# Mutating a nanobody against Ruminococcus sigma-70

The target is RNA polymerase subunit sigma-70 from Ruminococcus, possibly a single domain of it.

Target sequence: MTETELTTRHWLNRAFYADKKAKALEMLVRQCRERAEGLSRCSEGNDKGRSDGAENGTENALMKLAEMERKADAQRVEAVNVLAEIQTIISGLHDDDLEAVLIHRYILFHTIEQTAEIMNYHPNTVKSKVKKAIQKLCTEMS

Starting nanobody, numbered sequentially like the target rather than by an antibody scheme: QVQLQESGGGLVQAGGSLRLSCAASGNELLRFIMGWYRQAPGKEREFVAAIFRKGRTAYADSVKGRFTISRDNAKNTVYLQMNSLKPEDTAVYYCASLILTYWGQGTQVTVSS

Predicted starting complex, target first:
């Protein structure tokens, strides 16, 4: 695989990694929310004679939740934008079969085996078509 | 290394037109997919348009029908013709080699209402 083909493959994978990061941040938001809700319940149900900093912890947890929500939202927007960009470039191939293979692999995040099953190809045929499509995209091989 | 230099930005009234240029410092760069991105204040950088080595083009939905990307291989230059400009098009516009990830420094486009 040439350096340009490897670079093209990494470029196409941007949507996958952007999506993974978005999902990871969404999981962190859920954890931050659960922590904030737990502290809020403890603060509301706490007796009057014990102020052990739970209100400060609740406020800190709520501020952390808001910041994490902002980050997750920004990353989700980034992932959608990257996906739209890659889909637009793939559509420029003007080869229906190669376009479909790349959509399965890099837009829908299907494995080689899943793509082969869906398109009724052997997995080795999918690998070959991916390589050919990448060569067309990098334009060094035309 | 390869250098990309944008020009042609400026202030324009809504409904007006601008033509951006991107000069490349190497003959080999225009053998690849070239494109334009933009970044408005407080927003993520977004894809605008691309042109393939053989001349095919692709556009983001937000600019389709209003913007035209083109290339002059003899001048080693990529163009973005922007028509029917809207205040929402205000941004720094960047020329880029999409696959090789070379970027220009950007040119400001401001569309007044």
């Amino acid at each position: 695989m040439t350096e340009t083909e490897l670079t093209t493959r990494h470029w196409l994978n941007r949507a996958f990694y952007a999506d993974k990061k978005a999902k990871a941040l969404e999981m962190l938001v859920r954890q931050c929310r659960e922590r904030a809700e737990g502290l809020s319940r403890c603060s509301e149900g706490n007796d009057k004679g014990r102020s052990d900093g739970a209100e400060n912890g609740t406020e800190n947890a709520l501020m952390k939740l808001a910041e994490m929500e902002r980050k997750a939202d920004a990353q989700r927007v980034e992932a959608v934008n990257v996906l739209a960009e890659i889909q637009t470039i793939i559509s420029g191939l003007h080869d229906d079969d190669l376009e479909a293979v790349l959509i399965h692999r890099y837009i829908l995040f299907h494995t080689i085996e899943q793509t082969a099953e869906i398109m009724n190809y052997h997995p080795n045929t999918v690998k070959s078509k991916v390589k050919k499509a990448i060569q067309k995209l990098c334009t060094e091989m035309s | 290394q390869v250098q990309l230099q944008e020009s042609g930005g400026g202030l324009v009234q809504a409904g007006g037109s601008l033509r951006l240029s991107c000069a490349a410092s190497g003959n080999e760069l225009l053998r690849f997919i070239m494109g334009w991105y933009r970044q408005a204040p407080g927003k993520e950088r977004e894809f605008v348009a691309a042109i393939f080595r053989k001349g095919r083009t692709a556009y983001a939905d937000s600019v389709k029908g209003r913007f035209t990307i083109s290339r002059d291989n003899a001048k080693n230059t990529v163009y973005l013709q922007m028509n029917s400009l809207k205040p929402e098009d205000t941004a720094v516009y960047y020329c880029a080699s999409l696959i090789l990830t070379y970027w220009g420094q950007g040119t400001q486009v401001t569309v007044s209402s």

All structures and changes in binding described here come from computation, not experiment.

## Design 1

What happens with I33G/A50T/Y59F, in the nanobody's CDR1 and CDR2? This design is predicted to bind worse than the starting sequence, which remains the baseline. Neither can be placed reliably on the target, so contacts offer no explanation.

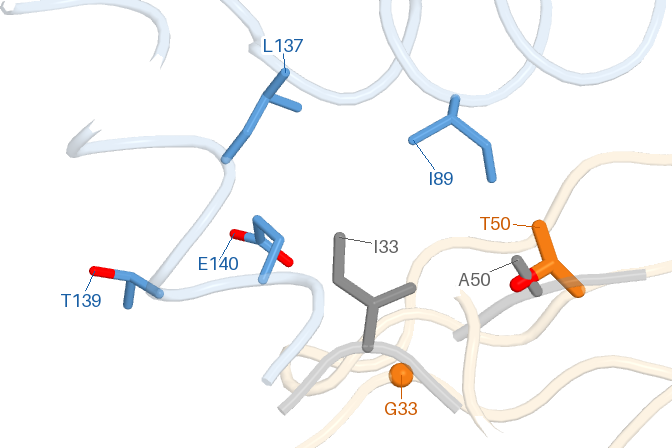
I33G and A50T with target I89, L137, T139 and E140, showing old side chains in gray, new ones in orange and target residues in blue. These views use one predicted model apiece and draw its polar contacts as dashes; a bond that most other predictions lack is treated as absent in the text.

## Design 2

How does F52R/R56L/Y59Q, all in CDR2, compare? The modelled interaction gets weaker, and the baseline stays. An aromatic ring is replaced at both 52 and 59, but the binding position is too uncertain to blame any one mutation.

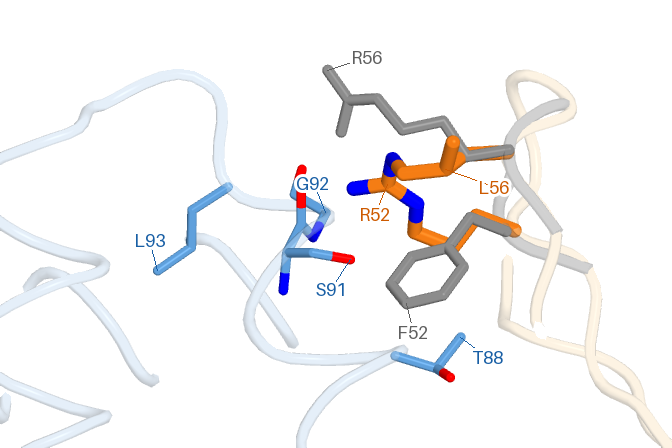
F52R and R56L with target T88, S91, G92 and L93, the old binder superimposed on the new pose.

## Design 3

What does F52L/R53K/R56I do to CDR2? It is predicted to destabilize the complex and is dropped. The loop loses a ring and a positive charge, though no dependable pose links either loss to the result.

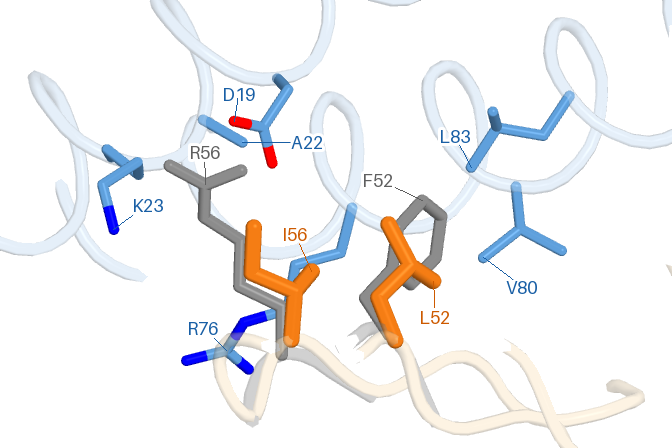
F52L and R56I with target D19, A22, K23, R76, V80 and L83, the old binder superimposed on the new pose.

## Design 4

How does F32N/F52L/L98K, spanning all three CDRs, fare? It is predicted to bind worse, leaving the baseline unchanged. Hydrophobic side chains become polar at 32 and charged at 98, but with the placement unresolved, the cause is unknown.

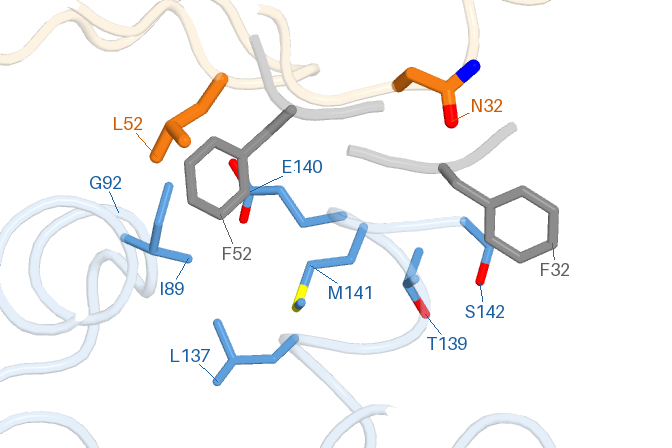
F52L and F32N with target I89, G92, L137 and T139 to S142.

## Design 5

What follows from L98V in CDR3? The modelled interaction gets stronger, and this becomes the baseline. Where L98 gave no trustworthy pose, V98 rests against target W11 and I89, and its backbone hydrogen-bonds to W11. A shorter, branched side chain may fit these hydrophobic helix residues while letting the backbone approach.

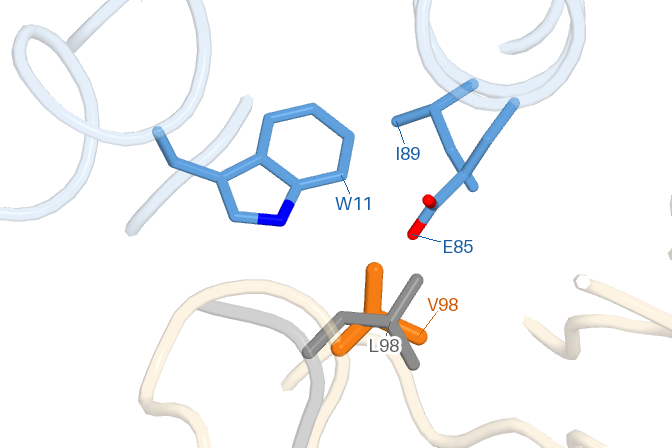
L98V with target W11, E85 and I89.

## Design 6

What is the effect of F52L alone, in CDR2? The mutation is predicted to destabilize the complex and is not kept. F52 lies against target I89, G92 and M141, whereas with leucine the pose becomes uncertain. Glycine has no side chain, so G92 probably offers a flat patch of helix that a ring covers well.

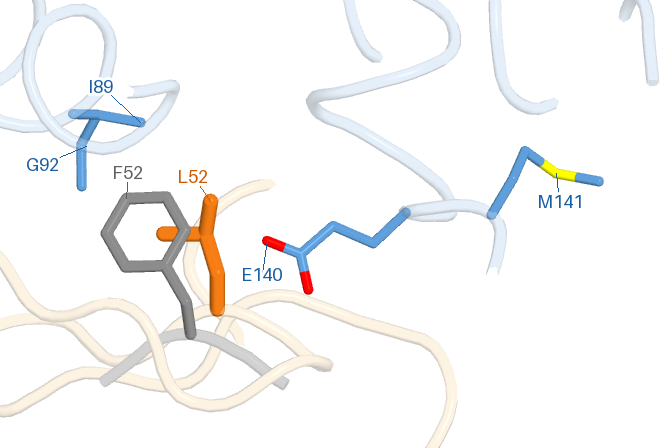
F52L with target I89, G92, E140 and M141.

## Design 7

Does R56T in CDR2 make a difference? Predicted binding is about the same, so the baseline keeps arginine. R56 hydrogen-bonds to target H94 and the backbone of G92, while T56 touches both residues without those bonds. The bonds apparently add little, perhaps because water competes for them.

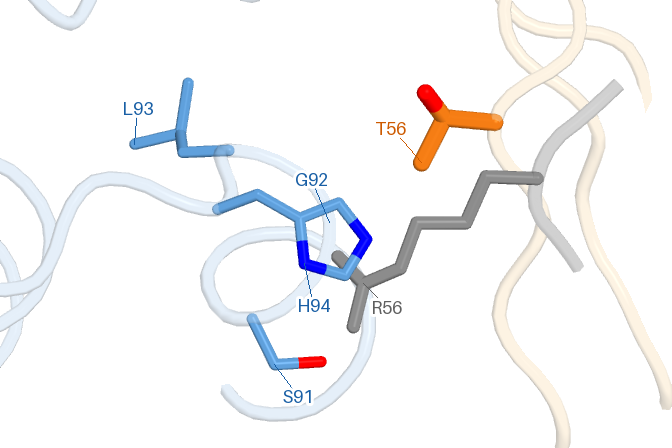
R56T with target S91, G92, L93 and H94.

## Design 8

What does A58V change in CDR2? This design is predicted to bind better and takes over as the baseline. A58 only grazes target T88, but valine sits firmly against it. The added methyl groups probably fill a gap beside the threonine, which has a methyl of its own.

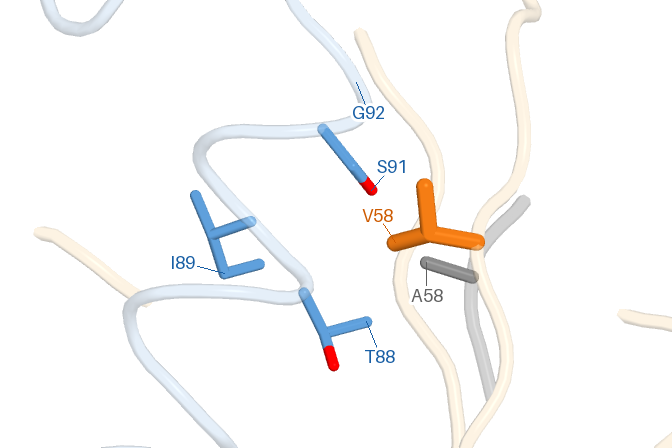
A58V with target T88, I89, S91 and G92.

## Design 9

With V58 in place, how does F52L fare? The modelled interaction gets much weaker, and F52 stays. The ring reaches target I89 and G92, whereas leucine touches only G92. Losing the hydrophobic contact with I89 is a likely cause.

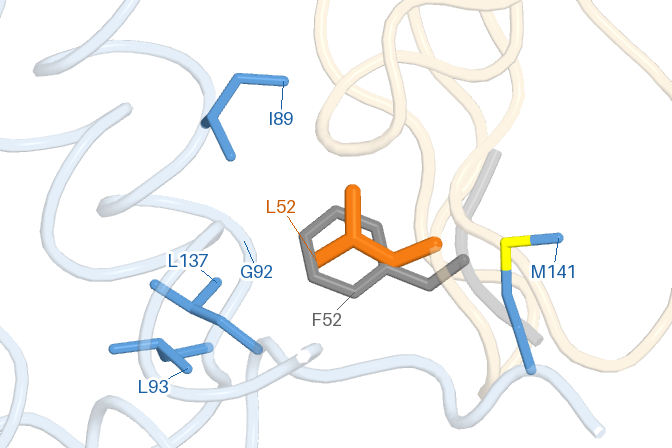
F52L with target I89, G92, L93, L137 and M141.

## Design 10

What comes of R56T/L100Y, in CDR2 and CDR3? The pair is predicted to stabilize the complex and forms the new baseline. L100 hardly reaches target T7, while the larger Y100 lies against T7 and M141. T56 keeps contact with target H94 but gives up arginine's hydrogen bond and contact with G92.

Elsewhere, binder R53 gains contact with target E140, binder I33 leaves target I89, and V98 loses its backbone hydrogen bond to target W11. Since R56T alone was neutral, the tyrosine is the likelier source of the gain, although that test used an earlier baseline.

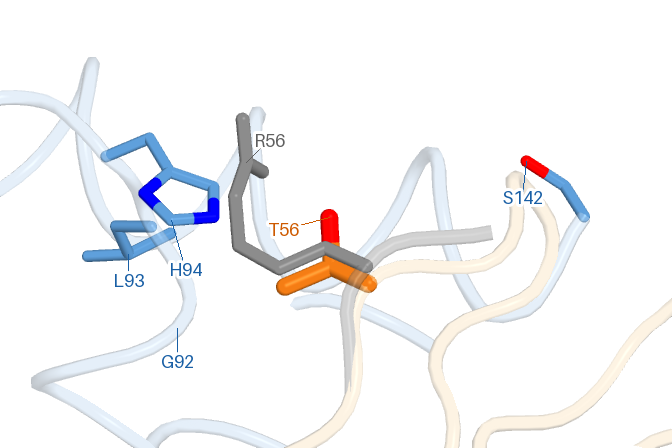
R56T with target G92, L93, H94 and S142.

## Design 11

How does F52L behave alongside T56 and Y100? It is predicted to bind far worse, and the baseline holds. F52 spans target I89, G92 and E140, of which leucine retains only G92. Binder R53 picks up a contact with target T139, but this apparently cannot replace the ring's reach.

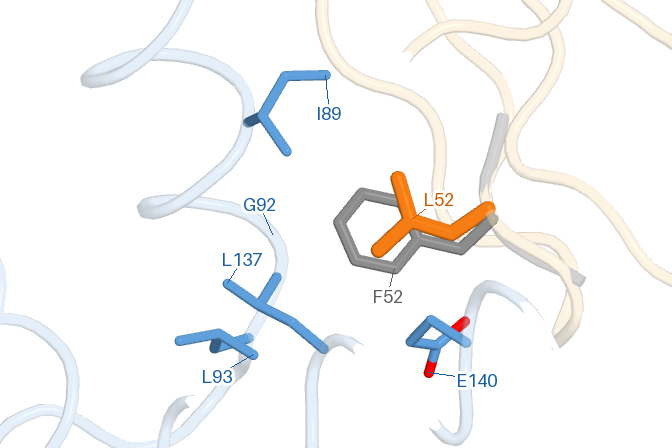
F52L with target I89, G92, L93, L137 and E140.

## Design 12

What happens when R53K swaps one positive residue for another in CDR2? The modelled interaction is essentially unchanged, so R53 remains. Both residues touch target E140 and hydrogen-bond to it through their own backbone. Arginine also bonds to the backbone of target T139, while lysine contacts S142 and bonds to its backbone instead. Binder V98 regains its bond to target W11. Either long, basic side chain seems to suit the target's C-terminal end.

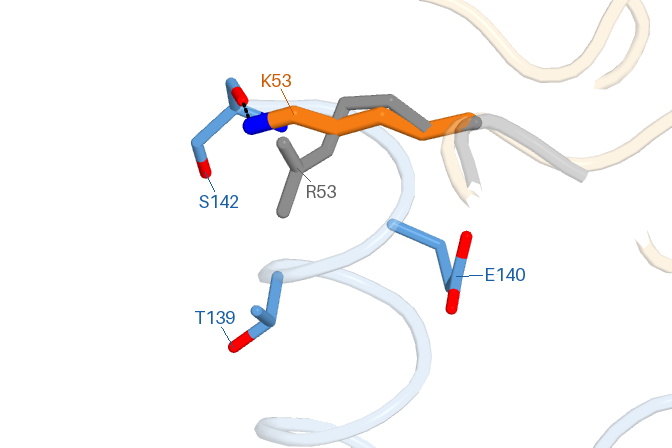
R53K with target T139, E140 and S142.

## Design 13

What does F52L/T56V/Y100R, in CDR2 and CDR3, do? It is predicted to destabilize the complex severely and is set aside. In the baseline, F52 meets target I89, G92 and E140, T56 meets H94, and Y100 meets T7 and M141. The mutant has no reliable placement. F52L could account for this, so the other two mutations cannot be judged separately.

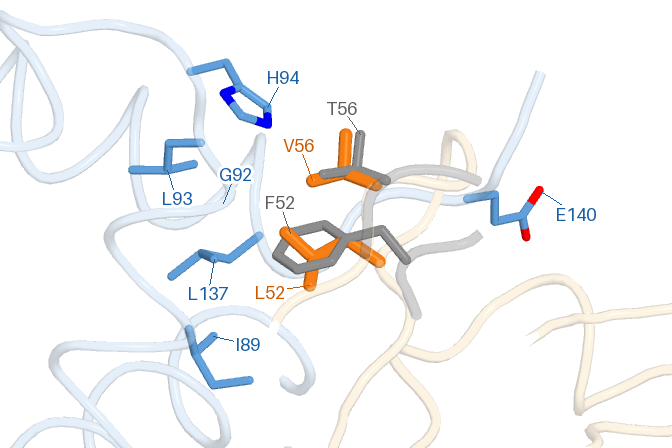
F52L and T56V with target I89, G92, L93, H94, L137 and E140.

## Design 14

How does F52L/I99L, in CDR2 and CDR3, compare? The modelled interaction gets far weaker, and neither mutation is carried forward. Baseline I99 nestles among target T7, T8, W11 and M141, but the mutant's pose is too uncertain to assign contacts. Because F52L alone causes a large predicted loss on this baseline, the result says little about L99.

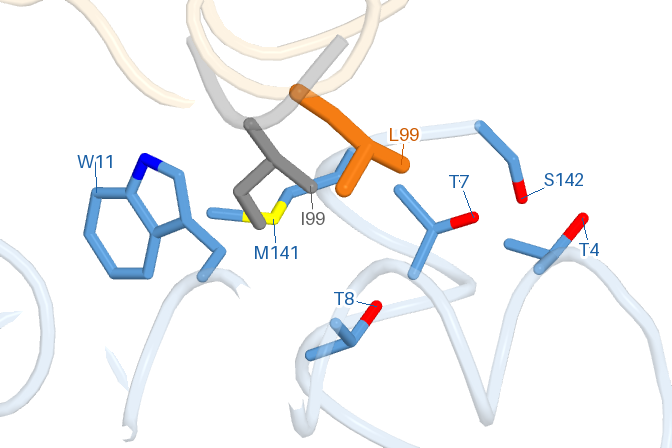
I99L with target T4, T7, T8, W11, M141 and S142.

## Design 15

What results from I33A/K54S/I99L, with a mutation in each CDR? This design is predicted to bind better and becomes the baseline. I33 touches target E140, whereas A33 contacts M141 and forms a backbone-to-backbone hydrogen bond with it. S54 keeps the bond that K54's backbone makes to target E140 and adds one from its hydroxyl. L99 retains isoleucine's contacts with target T7, W11 and M141, but not T8.

Binder F32 now touches target S142, binder R53 bonds backbone to backbone with target E140, and the backbone of binder R45 bonds to target N81. Meanwhile, T56 leaves target H94 and Y100 leaves target M141. Smaller side chains at 33 and 54 may let the target's tail settle closer, though no mutation can be credited alone.

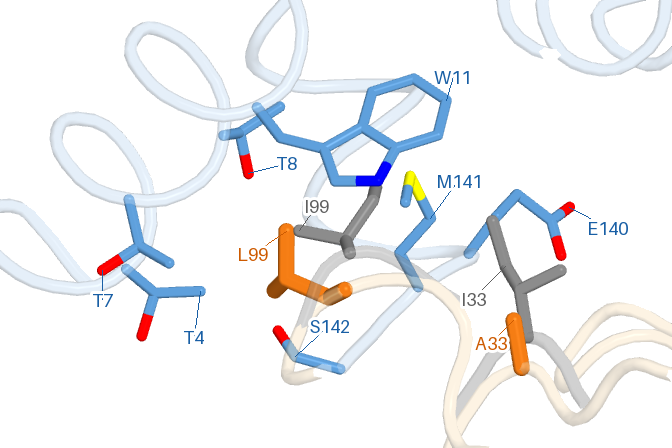
I99L and I33A with target T4, T7, T8, W11, E140, M141 and S142.

## The resulting nanobody

Design 15 is the best overall. It carries I33A/K54S/R56T/A58V/L98V/I99L/L100Y, has a confidently modelled interface and is predicted to bind far better than the start.

Final sequence: QVQLQESGGGLVQAGGSLRLSCAASGNELLRFAMGWYRQAPGKEREFVAAIFRSGTTVYADSVKGRFTISRDNAKNTVYLQMNSLKPEDTAVYYCASVLYTYWGQGTQVTVSS

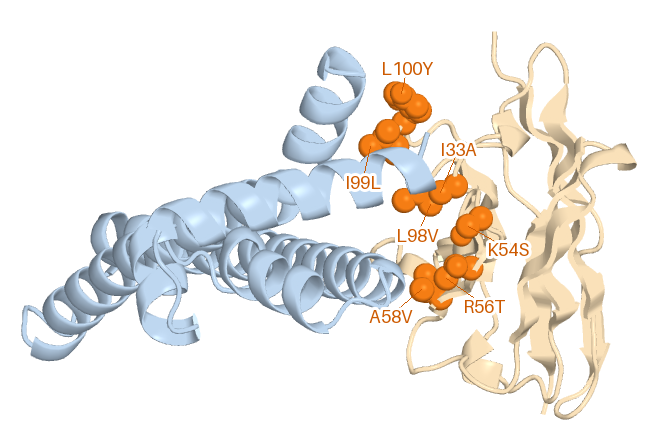
The whole final complex, with the target in pale blue, the binder in pale orange and side chains that differ from the start as orange spheres.

## What this target wants from a binder

The predictions favor hydrophobic cover for the target's helices. The clearest preference is for phenylalanine at binder position 52, across target I89, G92 and E140. Compact valines suit position 58, against target T88 and I89, and position 98, against W11, I89 and M141. Beside V98, an aliphatic residue at 99 meets target T7, W11 and M141, and tyrosine at 100 reaches T7.

At the target's tail, T139 to S142, the models favor hydrogen-bond partners: arginine or lysine at binder position 53 and, on joint evidence only, small residues at 33 and 54. Position 56 accepts arginine or threonine.

The framework also takes part, though it was never varied. Binder Y37 hydrogen-bonds to target E85, and binder F47 lies against target E85, T88 and I89. Binder E44 sits near target E78, a like-charge pairing of untested cost.

Above all, the predictions argue against giving up the ring at binder position 52: every design that replaces it is predicted to bind worse than its baseline.